Fitting a nanobody to the strands of bacterial GrpE

How does a small protein hold on to a surface that is partly oily and partly charged? The site on bacterial GrpE consisted mostly of beta strands, where valine, methionine and phenylalanine lay among glutamates and arginines. A binder had to cover the nonpolar groups without cutting the charged ones off from water or a suitable partner. Structures and outcomes alike were computed, and only experiments could confirm them.

The target sequence was: MSKKHMKGNGGEVPENSEMSGSEELVAVEPGEPDYRELLARKEEELKQSQDRLLRMAAELDNTRKRLEREKSEGIAYANEGLMKDLLPVLDNLERALEHSENEADCGSLVEGVRMTLKGFLDSLARFGCTPFESVGNAFDPNFHEAVMQEEVADYPERTVIREFQKGYTLKERLLRPAMVVVSKAAGDT

The starting nanobody was: QVQLVESGGGLVQAGGSLRLSCAASGRASDIYLYGWFRQAPGKERESVAAILVDTGSAHYADSVKGRFTISRDNSKNTVYLQMNSLKPEDTAVYYCAAKLPRPGGGYNGEFYWGQGTQVTVSS

Predicted structure:
Amino acid sequence: MSKKHMKGNGGEVPENSEMSGSEELVAVEPGEPDYRELLARKEEELKQSQDRLLRMAAELDNTRKRLEREKSEGIAYANEGLMKDLLPVLDNLERALEHSENEADCGSLVEGVRMTLKGFLDSLARFGCTPFESVGNAFDPNFHEAVMQEEVADYPERTVIREFQKGYTLKERLLRPAMVVVSKAAGDT
Amino acid sequence: QVQLVESGGGLVQAGGSLRLSCAASGRASDIYLYGWFRQAPGKERESVAAILVDTGSAHYADSVKGRFTISRDNSKNTVYLQMNSLKPEDTAVYYCAAKLPRPGGGYNGEFYWGQGTQVTVSS
């Protein structure tokens, strides 16, 4: 029940007591349907349903706009943690270059570069980016891109025999295939 | 869609030199790998050299290592093969090849091929 026009059937109602096909919000006289009251009730139910639909549509639109902003910001700043982790690697490379100006022996510089490379790989691994080994394995087009082929008698065919560029995965996805040389059967048979 | 045009082939005496060029057009900026291949009469096409666009790393077949050099122009749409100390067995049609990402994504696309340029090395 909802009677904005009629103090509906809510609380106290100082109405005439007698009803003979009356306009009560519910059928109080069991003798005859009041189609005018039924129509009014259905019209009010329709209006409430339409209002609720419009309100839901507005809420959906607002939610969509908010989620699009959150998605856009998430994408724009997704790399911030990685960038922060890589800054110490850059600092270490700068220090290594400064030490080369001090006539340090080549062994000390090589070790500094090796330690920096390890730090870089460790940072990538913390974000799920890791290299994979390719040489000696069977060629797999899901991980390798064959850039050259060579006839090699000592290898099974379709085996990775050299690696031009190391491949990496990001979590469960291939980020970059290894660029490799693959063996081709020498035709011994 | 990319187009590759080789030039610089010809006839040369053993021990001589030639420089092949390959000009790429169309989607040339999407190329990630260039290669030179060759095919002598009656033989299968073989890899000669390859260069990765992003690192500039170059790789060579053992038969040409030390004699041939693959390189790219800094403008990035032309690749070269400098061939020195040429031998009669280097006689072949030389093809420029390139790889681009597939339209659906990723790697292991097919090579796009040029028409080839003849190199003949006389003894």
């Amino acid at each position: 029940m909802s009677k904005k026009h009629m103090k509906g059937n809510g609380g106290e109602v100082p109405e005439n007591s007698e009803m003979s096909g009356s306009e009560e919000l519910v059928a109080v006289e069991p003798g005859e349907p009041d189609y005018r009251e039924l129509l009014a009730r259905k019209e009010e139910e329709l209006k409430q349903s339409q209002d609720r639909l419009l309100r839901m549509a507005a809420e959906l639109d607002n939610t969509r706009k908010r989620l699009e902003r959150e998605k856009s910001e998430g994408i724009a700043y997704a790399n911030e943690g990685l960038m922060k982790d890589l800054l110490p690697v850059l600092d270490n490379l700068e220090r290594a270059l400064e030490h080369s100006e001090n006539e340090a022996d080549c062994g000390s510089l090589v070790e500094g570069v090796r330690m920096t490379l390890k730090g870089f790989l460790d940072s990538l691994a913390r974000f799920g980016c890791t290299p994979f080994e390719s040489v000696g394995n069977a060629f797999d087009p899901n991980f390798h891109e064959a850039v050259m082929q060579e006839e090699v008698a000592d290898y099974p065919e379709r085996t990775v025999i050299r690696e031009f560029q190391k491949g990496y995965t990001l979590k469960e996805r291939l980020l970059r295939p290894a660029m490799v040389v693959v063996s081709k059967a020498a035709g011994d048979t | 869609q990319v187009q590759l045009v080789e030039s610089g082939g010809g006839l040369v005496q053993a021990g001589g030199s030639l420089r092949l060029s390959c000009a790429a057009s169309g989607r040339a900026s999407d190329i990630y790998l260039y290669g030179w291949f060759r095919q002598a009469p009656g033989k299968e096409r073989e890899s000669v050299a390859a260069i990765l666009v992003d690192t500039g790393s170059a790789h060579y077949a053992d038969s040409v290592k030390g004699r041939f050099t693959i390189s790219r122009d800094n403008s990035k749409n032309t690749v070269y093969l400098q061939m020195n100390s040429l031998k009669p067995e280097d006689t072949a049609v030389y093809y420029c090849a390139a790889k681009l990402p597939r339209p659906g994504g990723g790697y292991n696309g097919e090579f796009y091929w040029g028409q080839g340029t003849q190199v003949t090395v006389s003894s």

Numbering ran sequentially along each chain, not by an antibody scheme. A script made every edit on the nanobody, and each step was compared with the running best.

Step one paired Y32W in CDR1 with Y107V in CDR3, and the modelled interface deteriorated sharply. The binder's Tyr32 had hydrogen-bonded to the target's Glu145 and touched Met179, while Tyr107 had rested on Pro177 and Met179. Tryptophan lacks the hydroxyl and valine has little reach, so either could have been responsible. No reliable binding arrangement emerged.

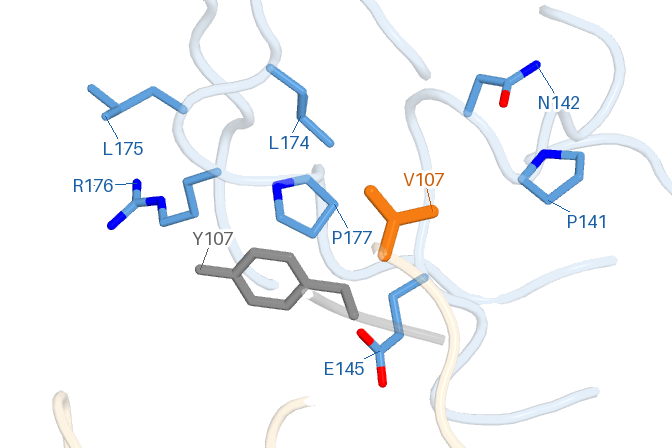
Y107V, laid onto the earlier pose near the target's Leu174, Arg176 and Pro177, with the old side chain gray, the new one orange and target residues blue. Throughout, dashed lines are the polar contacts of just the one model drawn; the text counts only contacts that most of the models share.

Step two, S57A in CDR2 with N108F in CDR3, ranked higher. Asn108 had hydrogen-bonded to the target's backbone at Pro141 and His144. Phenylalanine gave up those bonds, kept a backbone bond to Glu145, and reached Leu174 and Pro177. Ala57 only brushed the target, where serine had made no steady contact. The new nonpolar packing was the likelier cause, though untested alone, and both edits were carried forward.

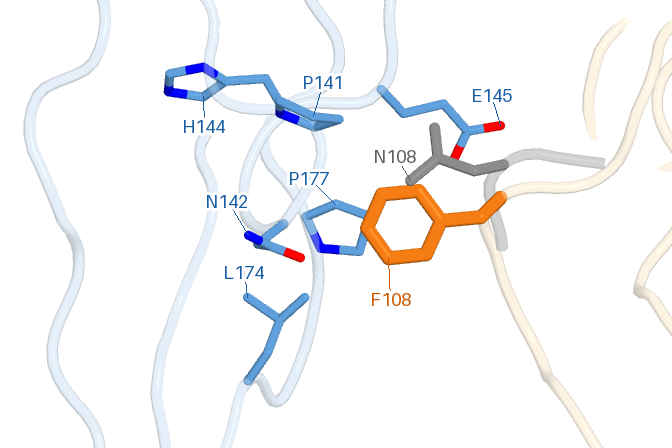
N108F, with the old binder laid onto the new pose, among the target's Pro141, Glu145, Leu174 and Pro177.

In step three, L33E in CDR1 and F108Y were predicted to be severely damaging. The binder's Leu33 had lain against the target's Val147, a poor neighbor for a charge, and tyrosine added a hydroxyl to a ring beside Leu174 and Pro177. Both were plausible liabilities, but the model could not place the variant with confidence.

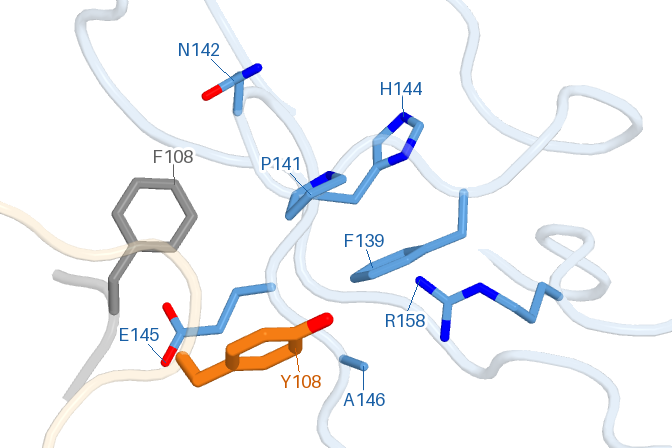
F108Y, laid onto the earlier pose, near the target's Pro141, His144 and Glu145.

Step four combined A50G in CDR2 with F111V in CDR3 and ranked far lower, with no dependable pose. Ala50 had packed against the target's Met148 and Phe164, while Phe111 had grazed Ala146 and Val147. Both edits removed nonpolar bulk, perhaps leaving gaps.

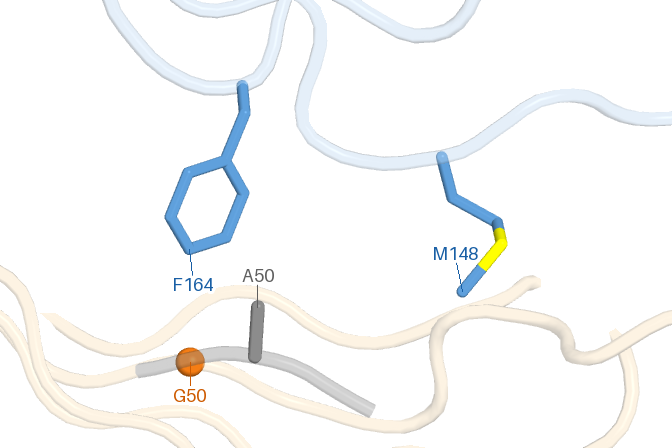
A50G beside the target's Met148 and Phe164.

With K99Y and F108L in step five, the modelled interface deteriorated badly and the pose became uncertain. Lys99, in CDR3, had formed a salt bridge with the target's Glu145. Tyrosine could not supply that charge, and leucine lacked the flat ring that had met Leu174 and Pro177. Their effects could not be separated.

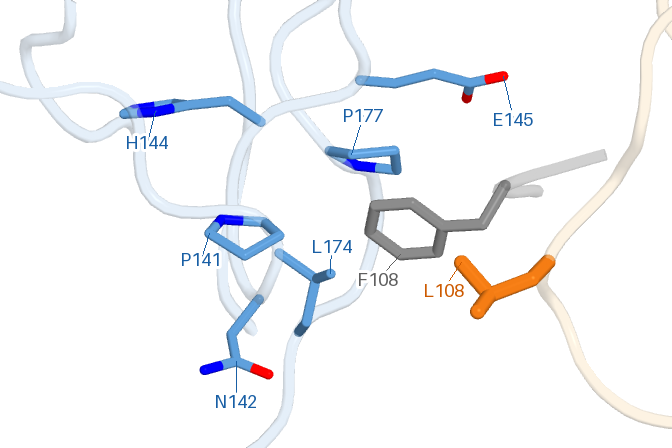
F108L, laid onto the earlier pose, near the target's Glu145, Leu174 and Pro177.

Step six, I51L in CDR2 with Y107F, was predicted to be harmful. Position 51 lost a marginal touch on the target's Phe164. Without its hydroxyl, the ring at 107 kept Pro177 but traded Arg176 for Leu174 and Leu175, and neighboring Phe108 lost its backbone bond to Glu145. The hydroxyl may have helped to position the loop.

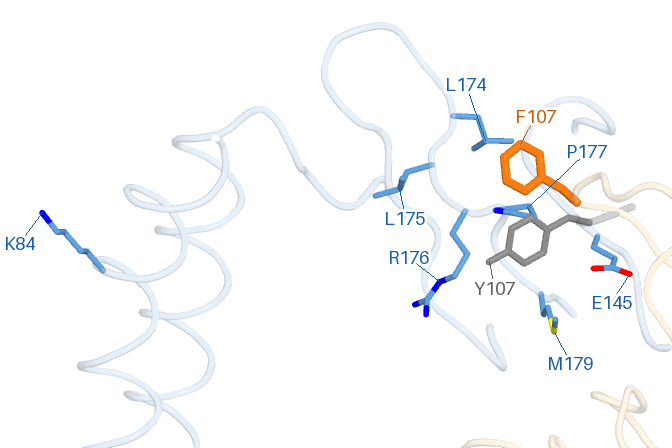
Y107F beside the target's Leu174, Leu175, Arg176 and Pro177.

L52F and T55I, both in CDR2, ranked lower in step seven. Leu52 had fitted against the target's Phe164, Gln165 and Met179, and phenylalanine lost Gln165. Position 55 stayed peripheral. Despite gains elsewhere, including a salt bridge from the binder's Glu44 to Lys184, Ala50 came away from Met148 and Phe164, and Tyr32 from Met179. The larger ring may have propped the surfaces apart.

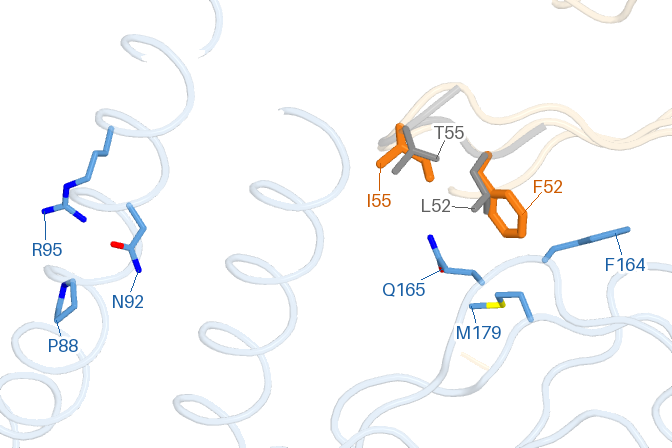
L52F and T55I with the target's Asn92, Arg95, Phe164, Gln165 and Met179.

Step eight brought I51F and F108V, predicted to be very harmful. Ile51 had scarcely reached the target's Phe164, so a ring there may have disturbed the nanobody itself, while valine was probably too short to replace Phe108 against Leu174 and Pro177. No credible complex was available to check either idea.

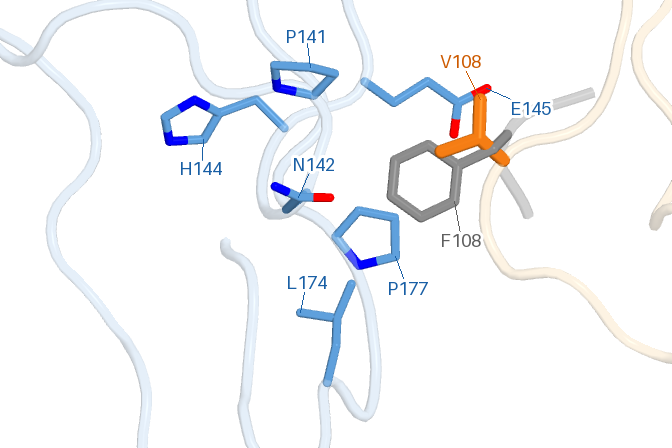
F108V near the target's Glu145, Leu174 and Pro177.

In step nine, A50S with L52V ranked much lower and left the placement unresolved. Serine brought a hydroxyl to where alanine had met the target's Met148 and Phe164, and valine shortened the side chain that had reached Gln165 and Met179. Together they probably weakened one continuous nonpolar patch.

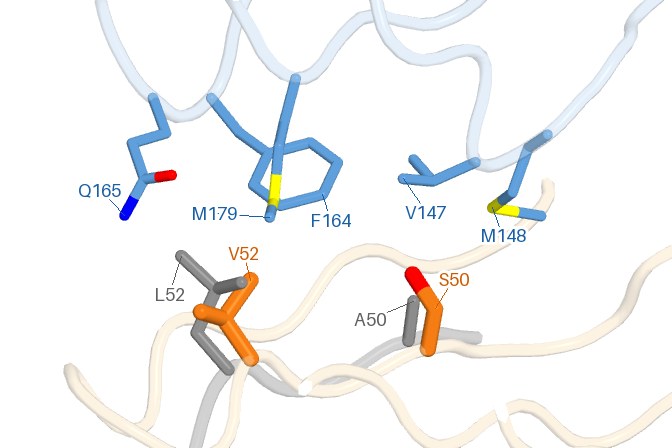
L52V and A50S near the target's Met148, Phe164, Gln165 and Met179.

Step ten joined L33R to F108Y, and the modelled interface again deteriorated steeply, with no trustworthy pose. Charges of both signs had now fared poorly at the position facing the target's Val147. Each had come with the same tyrosine in place of Phe108, however, so that edit alone might have explained both results.

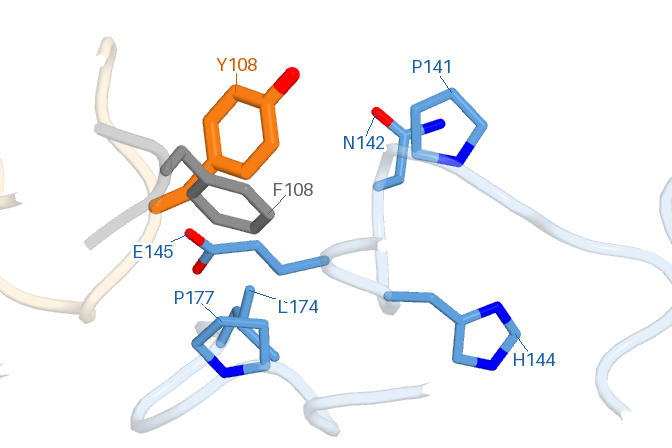
F108Y beside the target's Pro141, Glu145, Leu174 and Pro177.

Step eleven, L33V with H59D in CDR2, was predicted to be advantageous. Valine preserved the contact with the target's Val147. His59 had hydrogen-bonded to Arg162, and aspartate made this a salt bridge, keeping Phe164 but releasing Met148 and Val181. Nearby, the binder's Tyr60 and Asp62 gained backbone bonds to Arg162 and Glu150, although Phe108 lost its bond to Glu145. Charge pairing plausibly drove the gain, and both edits were kept.

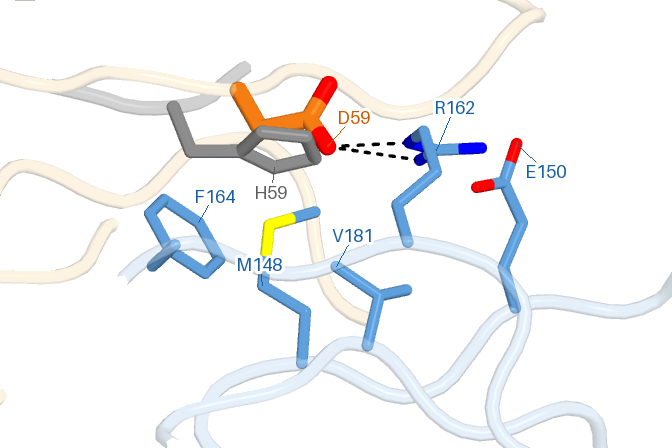
H59D among the target's Met148, Glu150, Arg162, Phe164 and Val181.

The modelled interface improved with P101R and F111W, the CDR3 edits of step twelve. Neither residue at 101 made steady contact, and tryptophan lay on the target's Val147 as phenylalanine had. The contact changes came elsewhere: Phe108 recovered its backbone bond to Glu145, Tyr107 moved from Leu174 and Leu175 to Arg176 and Met179, and Lys99 lost a bond to the backbone of Ala146. The loop may have settled more favorably. This became the running best.

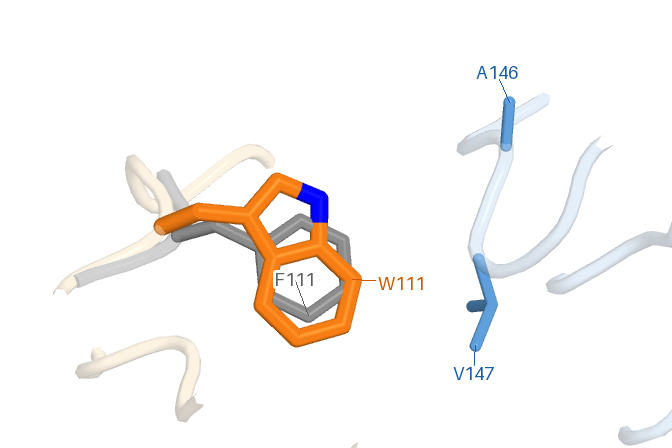
F111W beside the target's Ala146 and Val147.

Step thirteen, D59G with F108V, ranked far lower. Glycine abandoned the salt bridge to the target's Arg162, and the binder's Asp62 lost its backbone bond to Glu150. Valine only skimmed Glu145 and no longer reached Leu174 or Pro177. Two separate anchors had apparently gone at once.

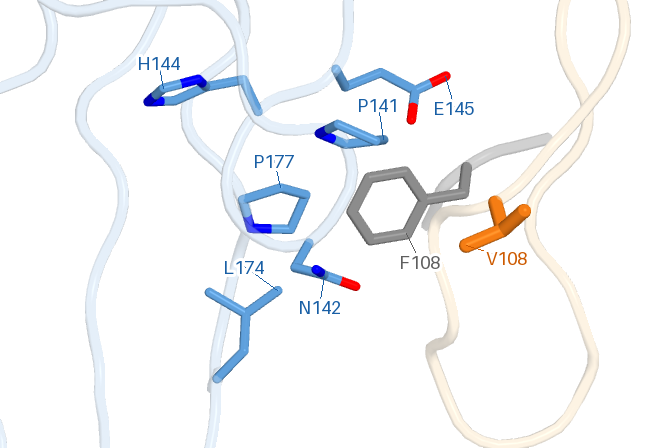
F108V with the target's His144, Glu145, Leu174 and Pro177.

A58S in CDR2 and K99L were predicted to be tolerated in step fourteen, with no clear gain. Serine, like alanine, just grazed the target's Phe164. Leucine lost the salt bridge to Glu145 but still packed against it, and the binder's Gly109 added a backbone bond there, possibly compensating. The running best stood.

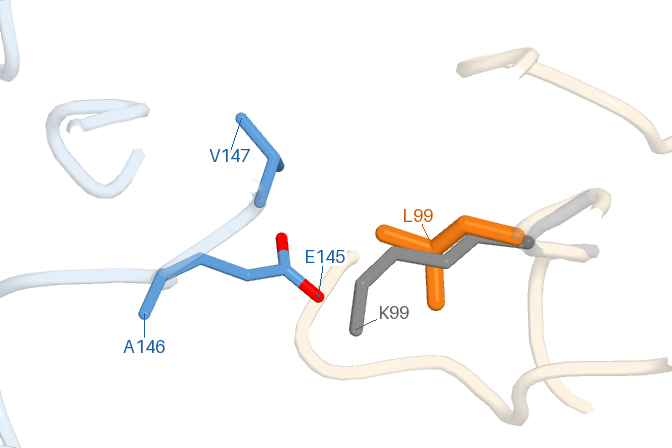
K99L beside the target's Glu145, Ala146 and Val147.

Step fifteen paired A58S with R102P in CDR3 and was predicted to be harmless, ranking about level. Position 58 again hardly met the target's Phe164, and neither arginine nor proline at 102 made steady contact, which probably explained the indifference. Neither edit was kept.

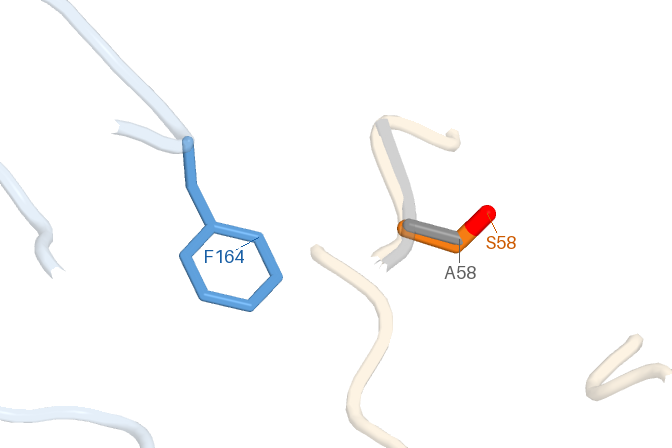
A58S next to the target's Phe164.

The overall best was therefore the design from step twelve, carrying L33V, S57A, H59D, P101R, N108F and F111W. It ranked far above the start, with moderate confidence in its predicted interface.

Its sequence was: QVQLVESGGGLVQAGGSLRLSCAASGRASDIYVYGWFRQAPGKERESVAAILVDTGAADYADSVKGRFTISRDNSKNTVYLQMNSLKPEDTAVYYCAAKLRRPGGGYFGEWYWGQGTQVTVSS

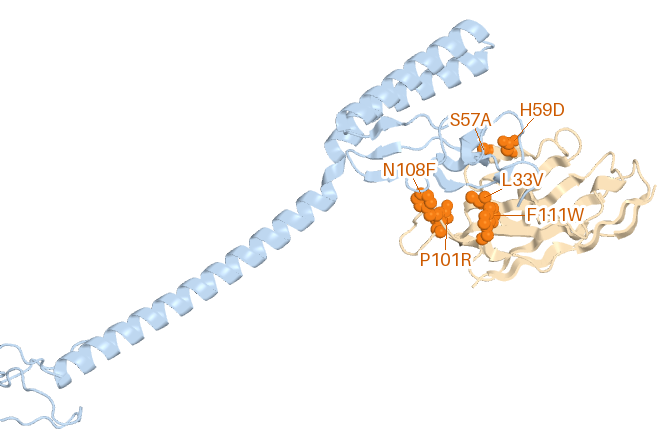
The whole final complex, with the target pale blue, the binder pale orange and side chains that differ from the start as orange spheres.

What did this target want? With the caution that edits always came in pairs, the predictions favored phenylalanine at binder position 108, against the target's Glu145, Leu174 and Pro177, and tyrosine at 107, over Arg176, Pro177 and Met179. They favored Ala50 and Leu52 on the patch around Met148 and Phe164, nonpolar side chains at 33 and 111 facing Val147, and aspartate at 59 opposite Arg162. Tyr32 supplied a hydrogen bond to Glu145, whereas the salt bridge from Lys99 appeared replaceable.

The predictions argued against pairs of edits that put tyrosine or an aliphatic residue at 108, introduced charge at 33, or changed the size of 50 or 52. They favored close nonpolar fit along the strands, with polar partners for the target's charges on either side.